The binder covers a surface of helices, loops and short stretches of strand on an N-acetyltransferase domain-containing protein from an unclassified Rhizobacter. Exposed leucines and prolines lie there among polar and charged side chains.

Target sequence: MLNRASIRPLHLAEIDDIASLAKSIWREHHTKFITDAQIEYMLSGKYTLEDLQPFIGAPDRWFDVLRVDNAICGFLRCIQTSSHQLKLSEVYVSRAQRGRGLGGLLLARAESLAKDIGCKSIFLYVNRRNDVPIATYERAGFASKGEQVFDIGGGFVMEDLLMEKLLHEA

Starting 70-residue minibinder: SSEELEEELEEVNRQLREIFVKKSEYAEQKKEDDDDDDDEYEEMMQEYQKQMEELYEKKKEIIEKLLKNQ

This is the structural model for those sequences.
Amino acid sequence: MLNRASIRPLHLAEIDDIASLAKSIWREHHTKFITDAQIEYMLSGKYTLEDLQPFIGAPDRWFDVLRVDNAICGFLRCIQTSSHQLKLSEVYVSRAQRGRGLGGLLLARAESLAKDIGCKSIFLYVNRRNDVPIATYERAGFASKGEQVFDIGGGFVMEDLLMEKLLHEA
Amino acid sequence: SSEELEEELEEVNRQLREIFVKKSEYAEQKKEDDDDDDDEYEEMMQEYQKQMEELYEKKKEIIEKLLKNQ
């Protein structure tokens, strides 16, 4: 709790540093739900310069880095998909830092961003078997809106739950 | 120089912000008008999207140069 946590937009100088760590954190989150082959398929093209550079200073998308005591330990990715909605594509905290409320800080950051740009809701997709994040999202005010099956190519599918949080006007 | 490239990057981001605002304002204006031609709306939205895509490609080139010049 007394740790000096910060969440700031990805800086150009950080791209190489975040790429390796982000892949490691992504694997930590998925290794129990999908195969190693599917993990490598989905990581292909993630956290490269091509993937991350659009987020640098952008008006409609964010890749924000979570630090505790100056060490990168998590991140969020979100994209405004319409005048009313922000998609929360990724929220990850490294394994060593989980259970300390840091995911909640990332969610609060995404909500602040959505409110600042006038969005009315945030939505996300989460693997339907991933009970712990689902419970976390529910406590944060997200509600299930149904299931979706995505054909992601390579013979792989993702079975996700769509969740949405309405942001009240204030 | 790196300073010149950083200024170009900031200008591209400024232009992206301007186009995003214009696109959002256009969408809000047309939401209030019932008589609009759907073909013209879609053409304008595609034009905004094309302009943004061109700027993102320019942004990529600038960032690649900045990383090379380190």

Binder helix 1 ran across target Gly57 and Pro59 toward Gln80 and His84, while helix 2 covered target Leu12 and much of the segment from Leu49 to Arg61. All structures and binding effects described here were computed, not measured. Each trial mutated the best design so far and was compared with it, and mutations were carried forward only where stated.

## Trial 1: F20Y

Phe20, in binder helix 1, rested against target Pro59, Asp60 and Gln80. Tyrosine was predicted to impair binding. The variant could not be placed reliably, but the added hydroxyl may have crowded this site.

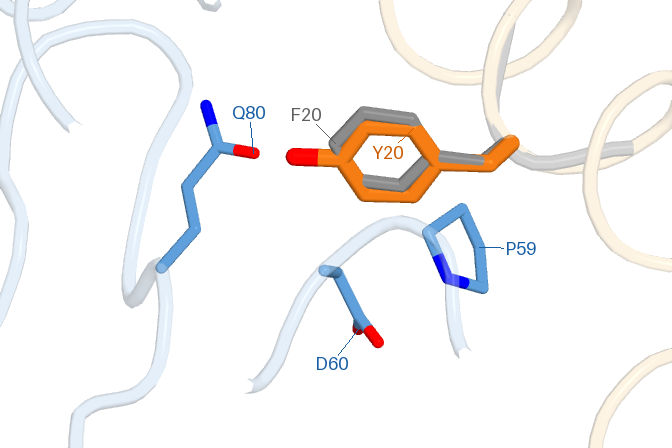
F20Y overlaid on the earlier pose, with the old side chain gray, the new one orange, and target Pro59, Asp60 and Gln80 blue. Here and below, any dashes link polar atoms that lie close in one sampled model; some don't hold up in repeat predictions, and the text doesn't count them.

## Trial 2: I63Q

Glutamine replaced Ile63 of binder helix 2, which contacted target Leu12, Gln53 and Ile56. Predicted affinity decreased sharply. The binding mode became uncertain, probably because a polar amide is poorly accommodated on this largely hydrophobic patch.

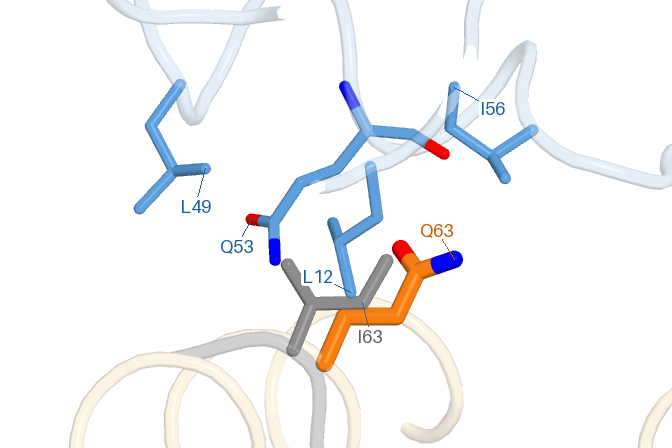
I63Q with target Leu12, Leu49, Gln53 and Ile56.

## Trial 3: L66V

Binder Leu66, a turn further along helix 2, lay against target Leu12. With valine there, predicted binding was reduced. No dependable arrangement emerged; the shorter side chain may not reach Leu12, and its β-branching is less favorable in a helix.

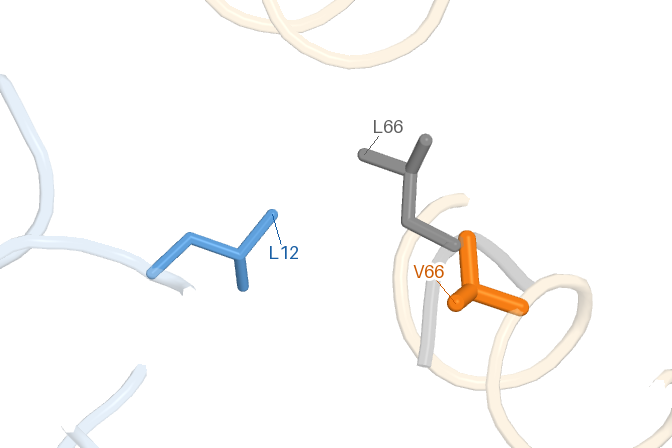
L66V superimposed on the earlier pose, beside target Leu12.

## Trial 4: Y56K

Tyr56 in binder helix 2 packed against target Pro54 and Arg61 and hydrogen-bonded to Asp60. The lysine variant was expected to be a weaker binder. Its placement was uncertain. Although lysine could in principle pair with Asp60, a flexible chain probably cannot replace the ring's broad packing surface.

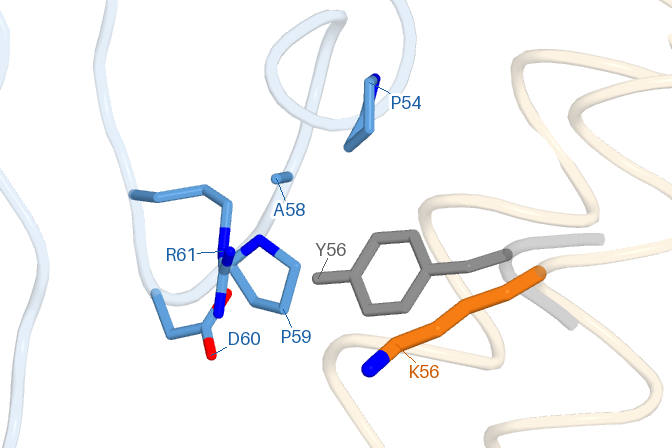
Y56K with target Pro54, Asp60 and Arg61.

## Trial 5: L67E

Near the end of binder helix 2, Leu67 touched target Leu12 and Leu49. Glutamate was predicted to destabilize the complex severely. The model gave no clear binding geometry, consistent with the cost of pressing a carboxylate against leucines.

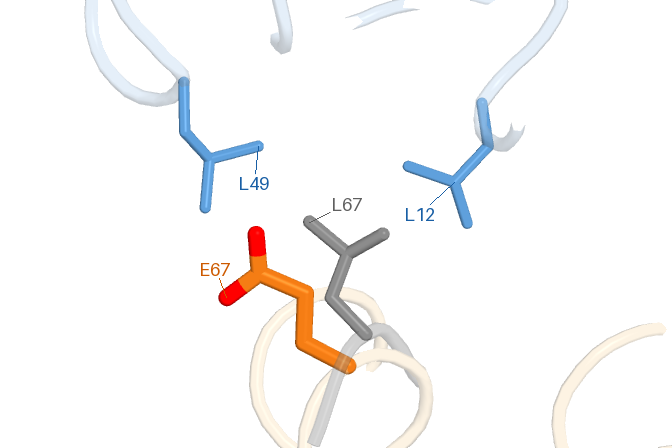
L67E with target Leu12 and Leu49.

## Trial 6: L67Y

The same binder leucine, against target Leu12 and Leu49, was next changed to tyrosine. Predicted affinity increased, and L67Y was carried forward. Tyr67 kept the leucine contacts and added a hydrogen bond to target Asp16, suggesting that a hydrophobic ring with a donor at its tip suits this patch. Elsewhere, binder Gln70 gained packing on target Leu12 and Ala13 and a hydrogen bond to the Ala13 backbone. Binder Lys59 and Ile63 lost packing on target Ile56 and Leu12, respectively, and binder Lys60 lost a backbone hydrogen bond with target Gln53.

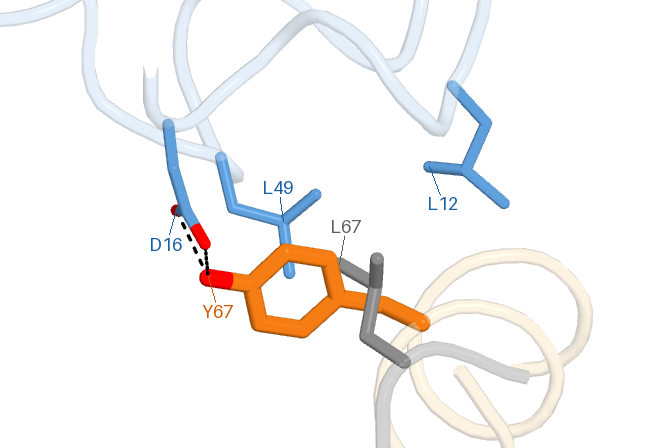
L67Y with target Leu12, Asp16 and Leu49.

## Trial 7: K60T

Lys60 of binder helix 2 lay along target Glu50 and Gln53, forming a salt bridge with the glutamate. Threonine greatly reduced predicted binding. The variant had no well-defined position, and a short, neutral side chain would presumably forfeit both the reach and the charge pairing.

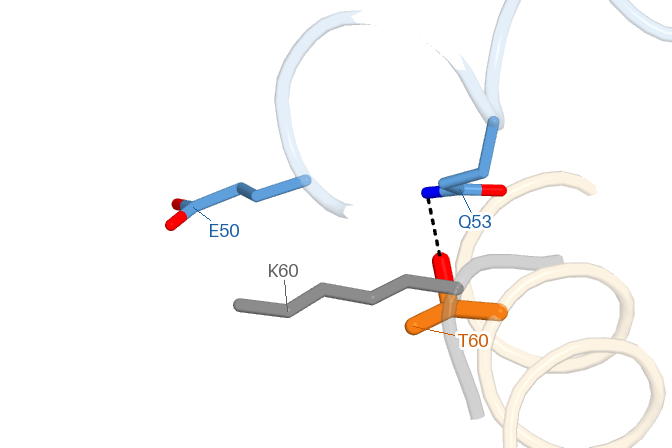
K60T with target Glu50 and Gln53.

## Trial 8: I63K

Binder Ile63, now touching target Gln53 and Ile56, was mutated to lysine. This was predicted to impair binding severely. No reliable complex was obtained. Together with I63Q, the result suggests that this position needs a nonpolar side chain.

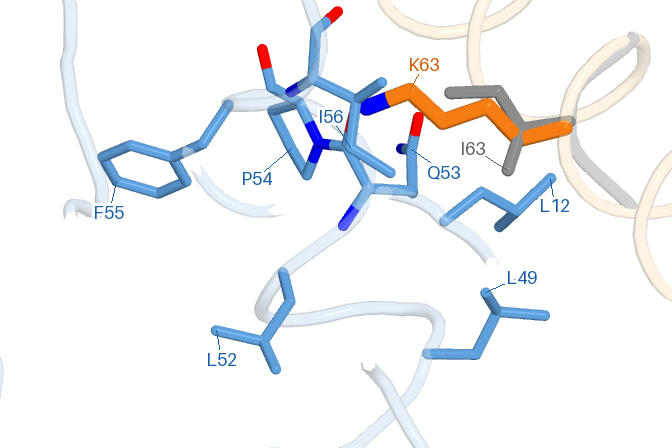
I63K overlaid on the earlier pose, near target Leu12, Leu49, Gln53 and Ile56.

## Trial 9: F20N

Asparagine replaced binder Phe20, which at this stage contacted target Asp60 and Gln80. Predicted binding was improved, and F20N joined L67Y. Asn20 rested on target Pro59, while binder Glu28 lost a hydrogen bond to target His84 and binder Gln70 lost its packing on target Leu12 and Ala13. These contacts do not readily explain the gain. Given the F20Y result, a small polar residue may fit this partly polar surface better than a bulky ring.

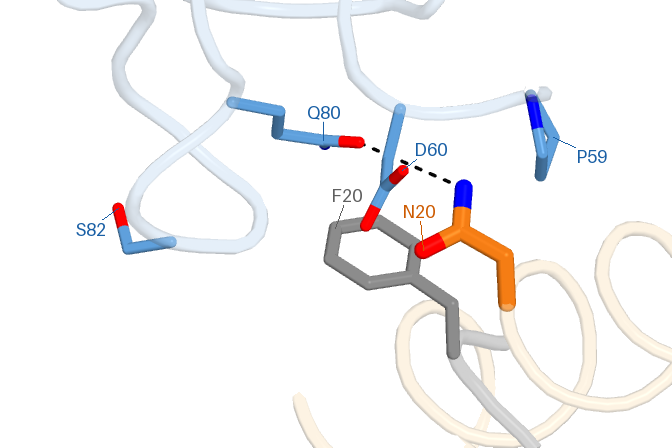
F20N with target Pro59, Asp60, Gln80 and Ser82.

## Trial 10: Y56H

Binder Tyr56 now hydrogen-bonded to target Asp60 and Arg61 while lying against Pro54 and Arg61. Histidine was predicted to destabilize the complex. It made no persistent contact with the target, perhaps because the smaller ring could not reach the partners of the tyrosine hydroxyl.

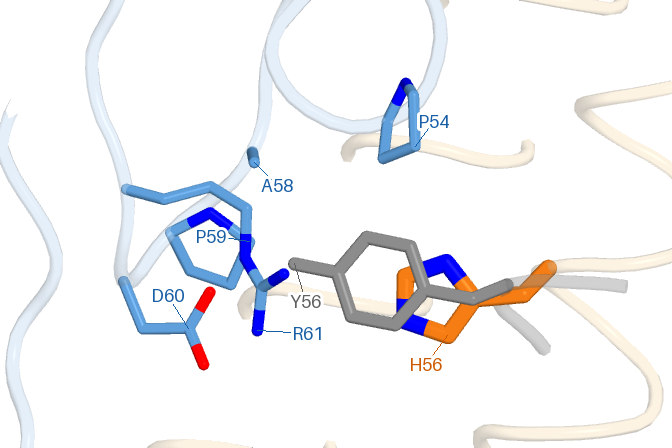
Y56H with target Pro54, Asp60 and Arg61.

## Trial 11: K59M

Lys59 in binder helix 2 touched target Pro54 and hydrogen-bonded to the backbone of Pro54 and Ile56. The methionine variant was expected to be a much weaker binder. Its orientation was unresolved. Methionine is similarly long but has no amino group to donate to backbone carbonyls, a likely cause of the loss.

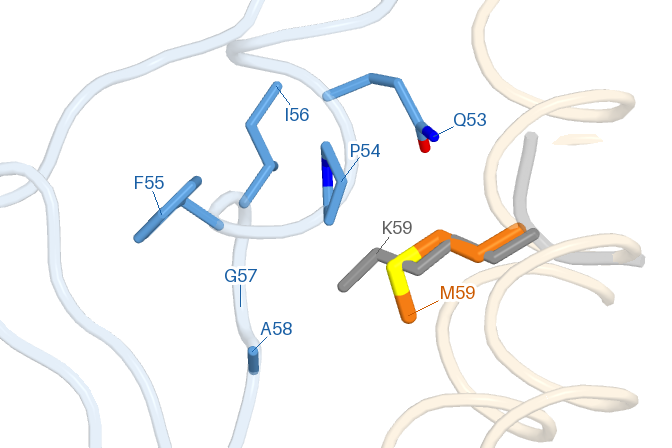
K59M superimposed on the earlier pose, with target Gln53 through Ala58.

## Trial 12: L16W

Leu16 of binder helix 1 sat against target Pro59. With tryptophan in its place, predicted affinity decreased steeply. The binder could not be positioned with confidence, possibly because the indole was too large to let the helix approach this loop.

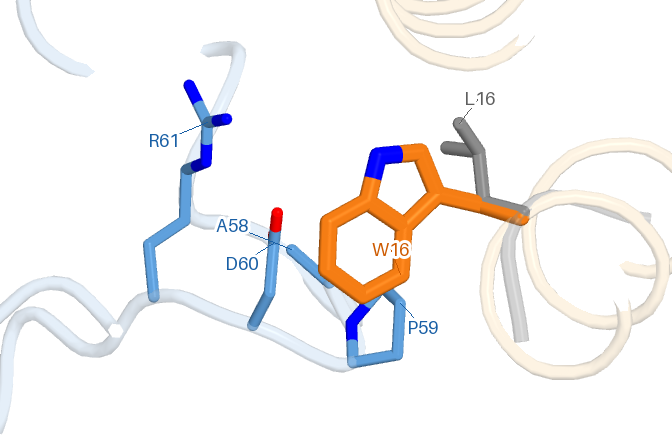
L16W overlaid on the earlier pose, with target Ala58 through Arg61.

## Trial 13: E28Q

Glutamine replaced Glu28 of binder helix 1, which only grazed target His84. Predicted binding was essentially unchanged, and the mutation was not kept. Gln28 formed no lasting target contact, and the negative charge had apparently contributed little.

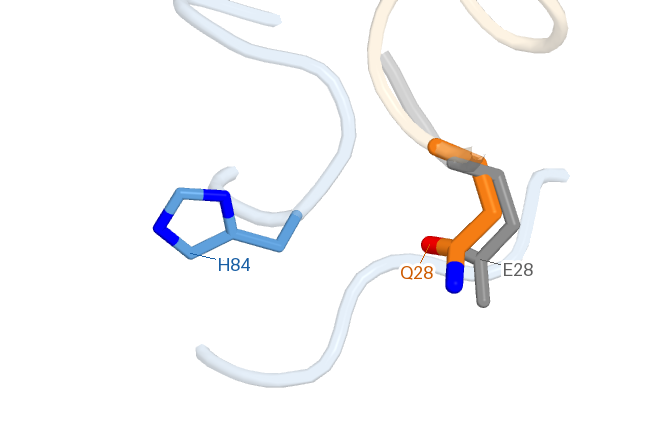
E28Q with target His84.

## Trial 14: E28I

Binder Glu28, still in marginal contact with target His84, was changed to isoleucine. Predicted binding was reduced. Like glutamine, isoleucine did not engage the target consistently, so contacts do not explain the difference. A β-branched hydrophobic residue may be ill suited to this polar edge.

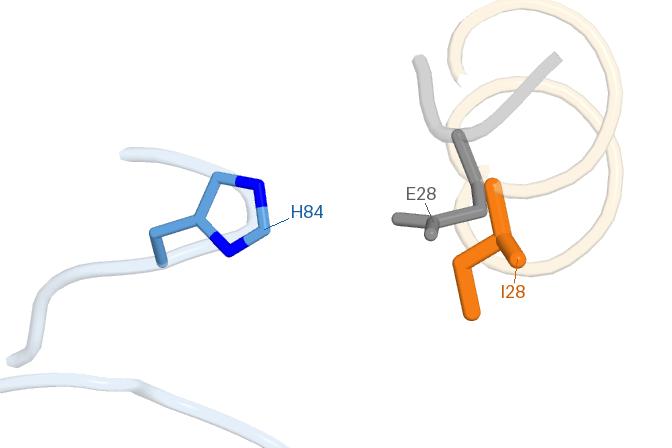
E28I with target His84.

## Trial 15: E28R

Arginine was then substituted for binder Glu28, at the fringe of target His84. The mutation was predicted to improve binding and was retained. Arg28 lightly brushed target Ser83, Ile117 and Gly118. Its length and hydrogen-bond donors may have brought backbone carbonyls within reach, although such faint contacts are weak evidence.

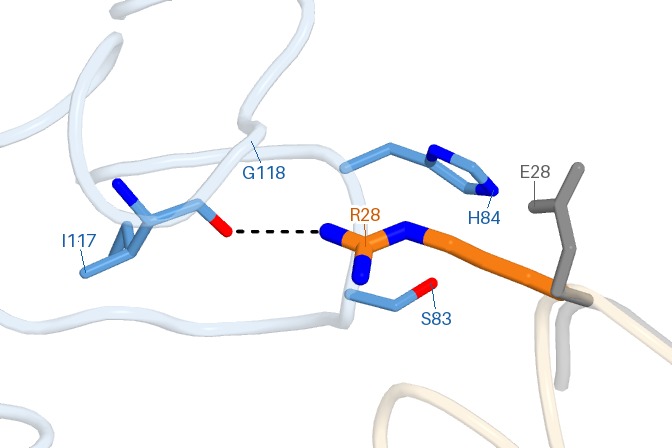
E28R with target Ser83, His84, Ile117 and Gly118.

## Trial 16: L16R

Binder Leu16, resting on target Pro59, was mutated to arginine. The change was predicted to destabilize the complex greatly, and no trustworthy pose resulted. Considered with L16W, this suggests that the proline favors a moderately sized aliphatic partner over a larger or charged one.

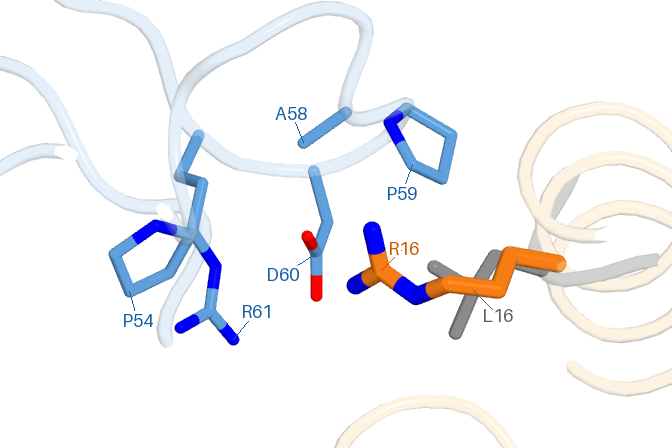
L16R superimposed on the earlier pose, with target Pro54 and Ala58 through Arg61.

## Trial 17: Q70Y

Gln70, in the binder's terminal loop, made only glancing contact with target Leu12 and Ala13. Tyrosine caused a large decrease in predicted affinity. The binding mode was left uncertain. The sparse original contacts do not account for so large an effect, though the ring may have lacked room.

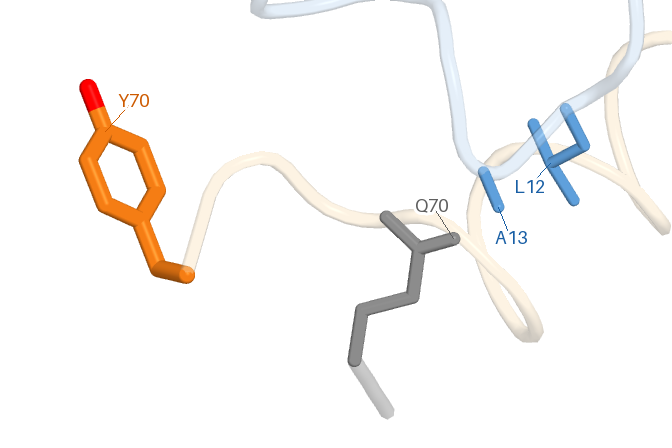
Q70Y overlaid on the earlier pose, beside target Leu12 and Ala13.

## Trial 18: Y56E

Glutamate replaced binder Tyr56, which contacted target Pro54, Ala58 and Arg61 and hydrogen-bonded to Asp60 and Arg61. The variant was expected to be a far weaker binder. Glu56 formed a salt bridge with Arg61 but lost the other interactions, and Asp60 may have repelled it. As with lysine and histidine, the substitute apparently could not match both ring and hydroxyl.

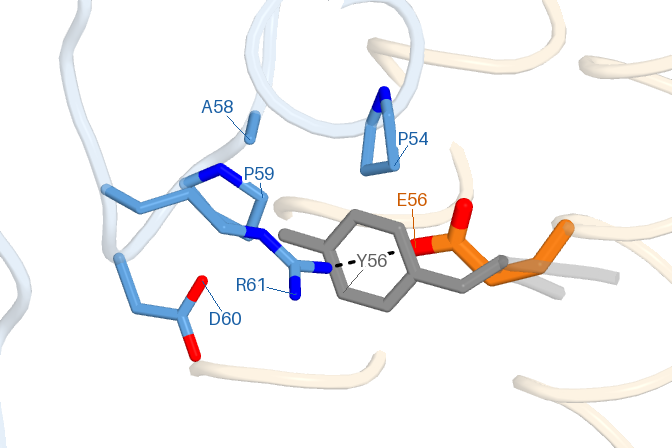
Y56E with target Pro54, Ala58, Asp60 and Arg61.

## Trial 19: A27E

Ala27 in binder helix 1 scarcely reached target Ser83. Glutamate was predicted to stabilize the complex and was kept. Glu27 lay against Ser83 and hydrogen-bonded to its backbone. Binder Arg28 also gained a hydrogen bond to that backbone, and binder Lys31 gained one to target His84. The longer side chain may have settled this part of the helix onto the loop.

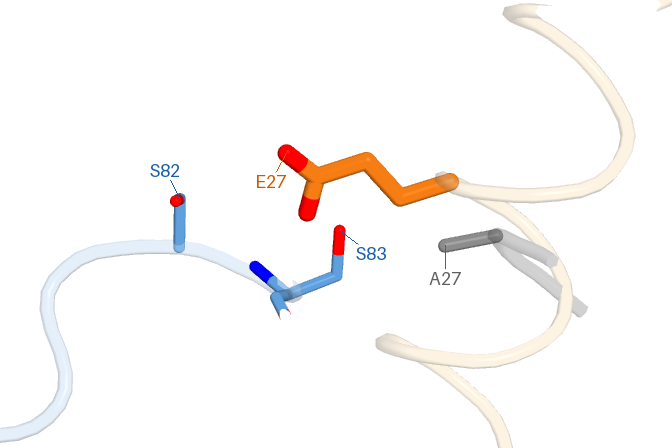
A27E with target Ser82 and Ser83.

## The final design and the target's preferences

The best design overall carried F20N/A27E/E28R/L67Y and was expected to be a much stronger binder than the starting design, with a confidently modelled interface.

Final sequence: SSEELEEELEEVNRQLREINVKKSEYERQKKEDDDDDDDEYEEMMQEYQKQMEELYEKKKEIIEKLYKNQ

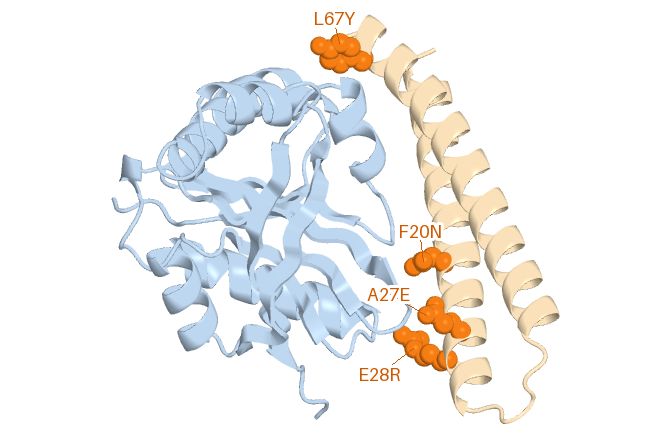
The final complex, with the target pale blue, the binder pale orange and the side chains of F20N/A27E/E28R/L67Y as orange spheres.

On binder helix 2, the predictions favor tyrosines that both pack and hydrogen-bond: Tyr56 at target Pro54, Asp60 and Arg61, and Tyr67 at target Leu12, Leu49 and Asp16. Between them, they favor binder Lys59 as a donor to the target backbone, Lys60 opposite target Glu50, and the aliphatic Ile63 and Leu66 against target Ile56 and Leu12, respectively.

On binder helix 1, they favor Leu16 against target Pro59 and a small polar residue at position 20, where asparagine ultimately hydrogen-bonded to target Gln80. Long polar side chains suit the far end: binder Glu27 and Arg28 bonded to the backbone of target Ser83, and Arg28 also to that of Ile117 and Gly118. Binder Asn13, Arg17 and Lys31 made contacts too but were never varied.

The predictions disfavor polar replacements at binder position 63, glutamate at 56 or 67, loss of the lysines at 59 or 60, shortening at 66, isoleucine at 28, and added bulk at 16, 20 or 70.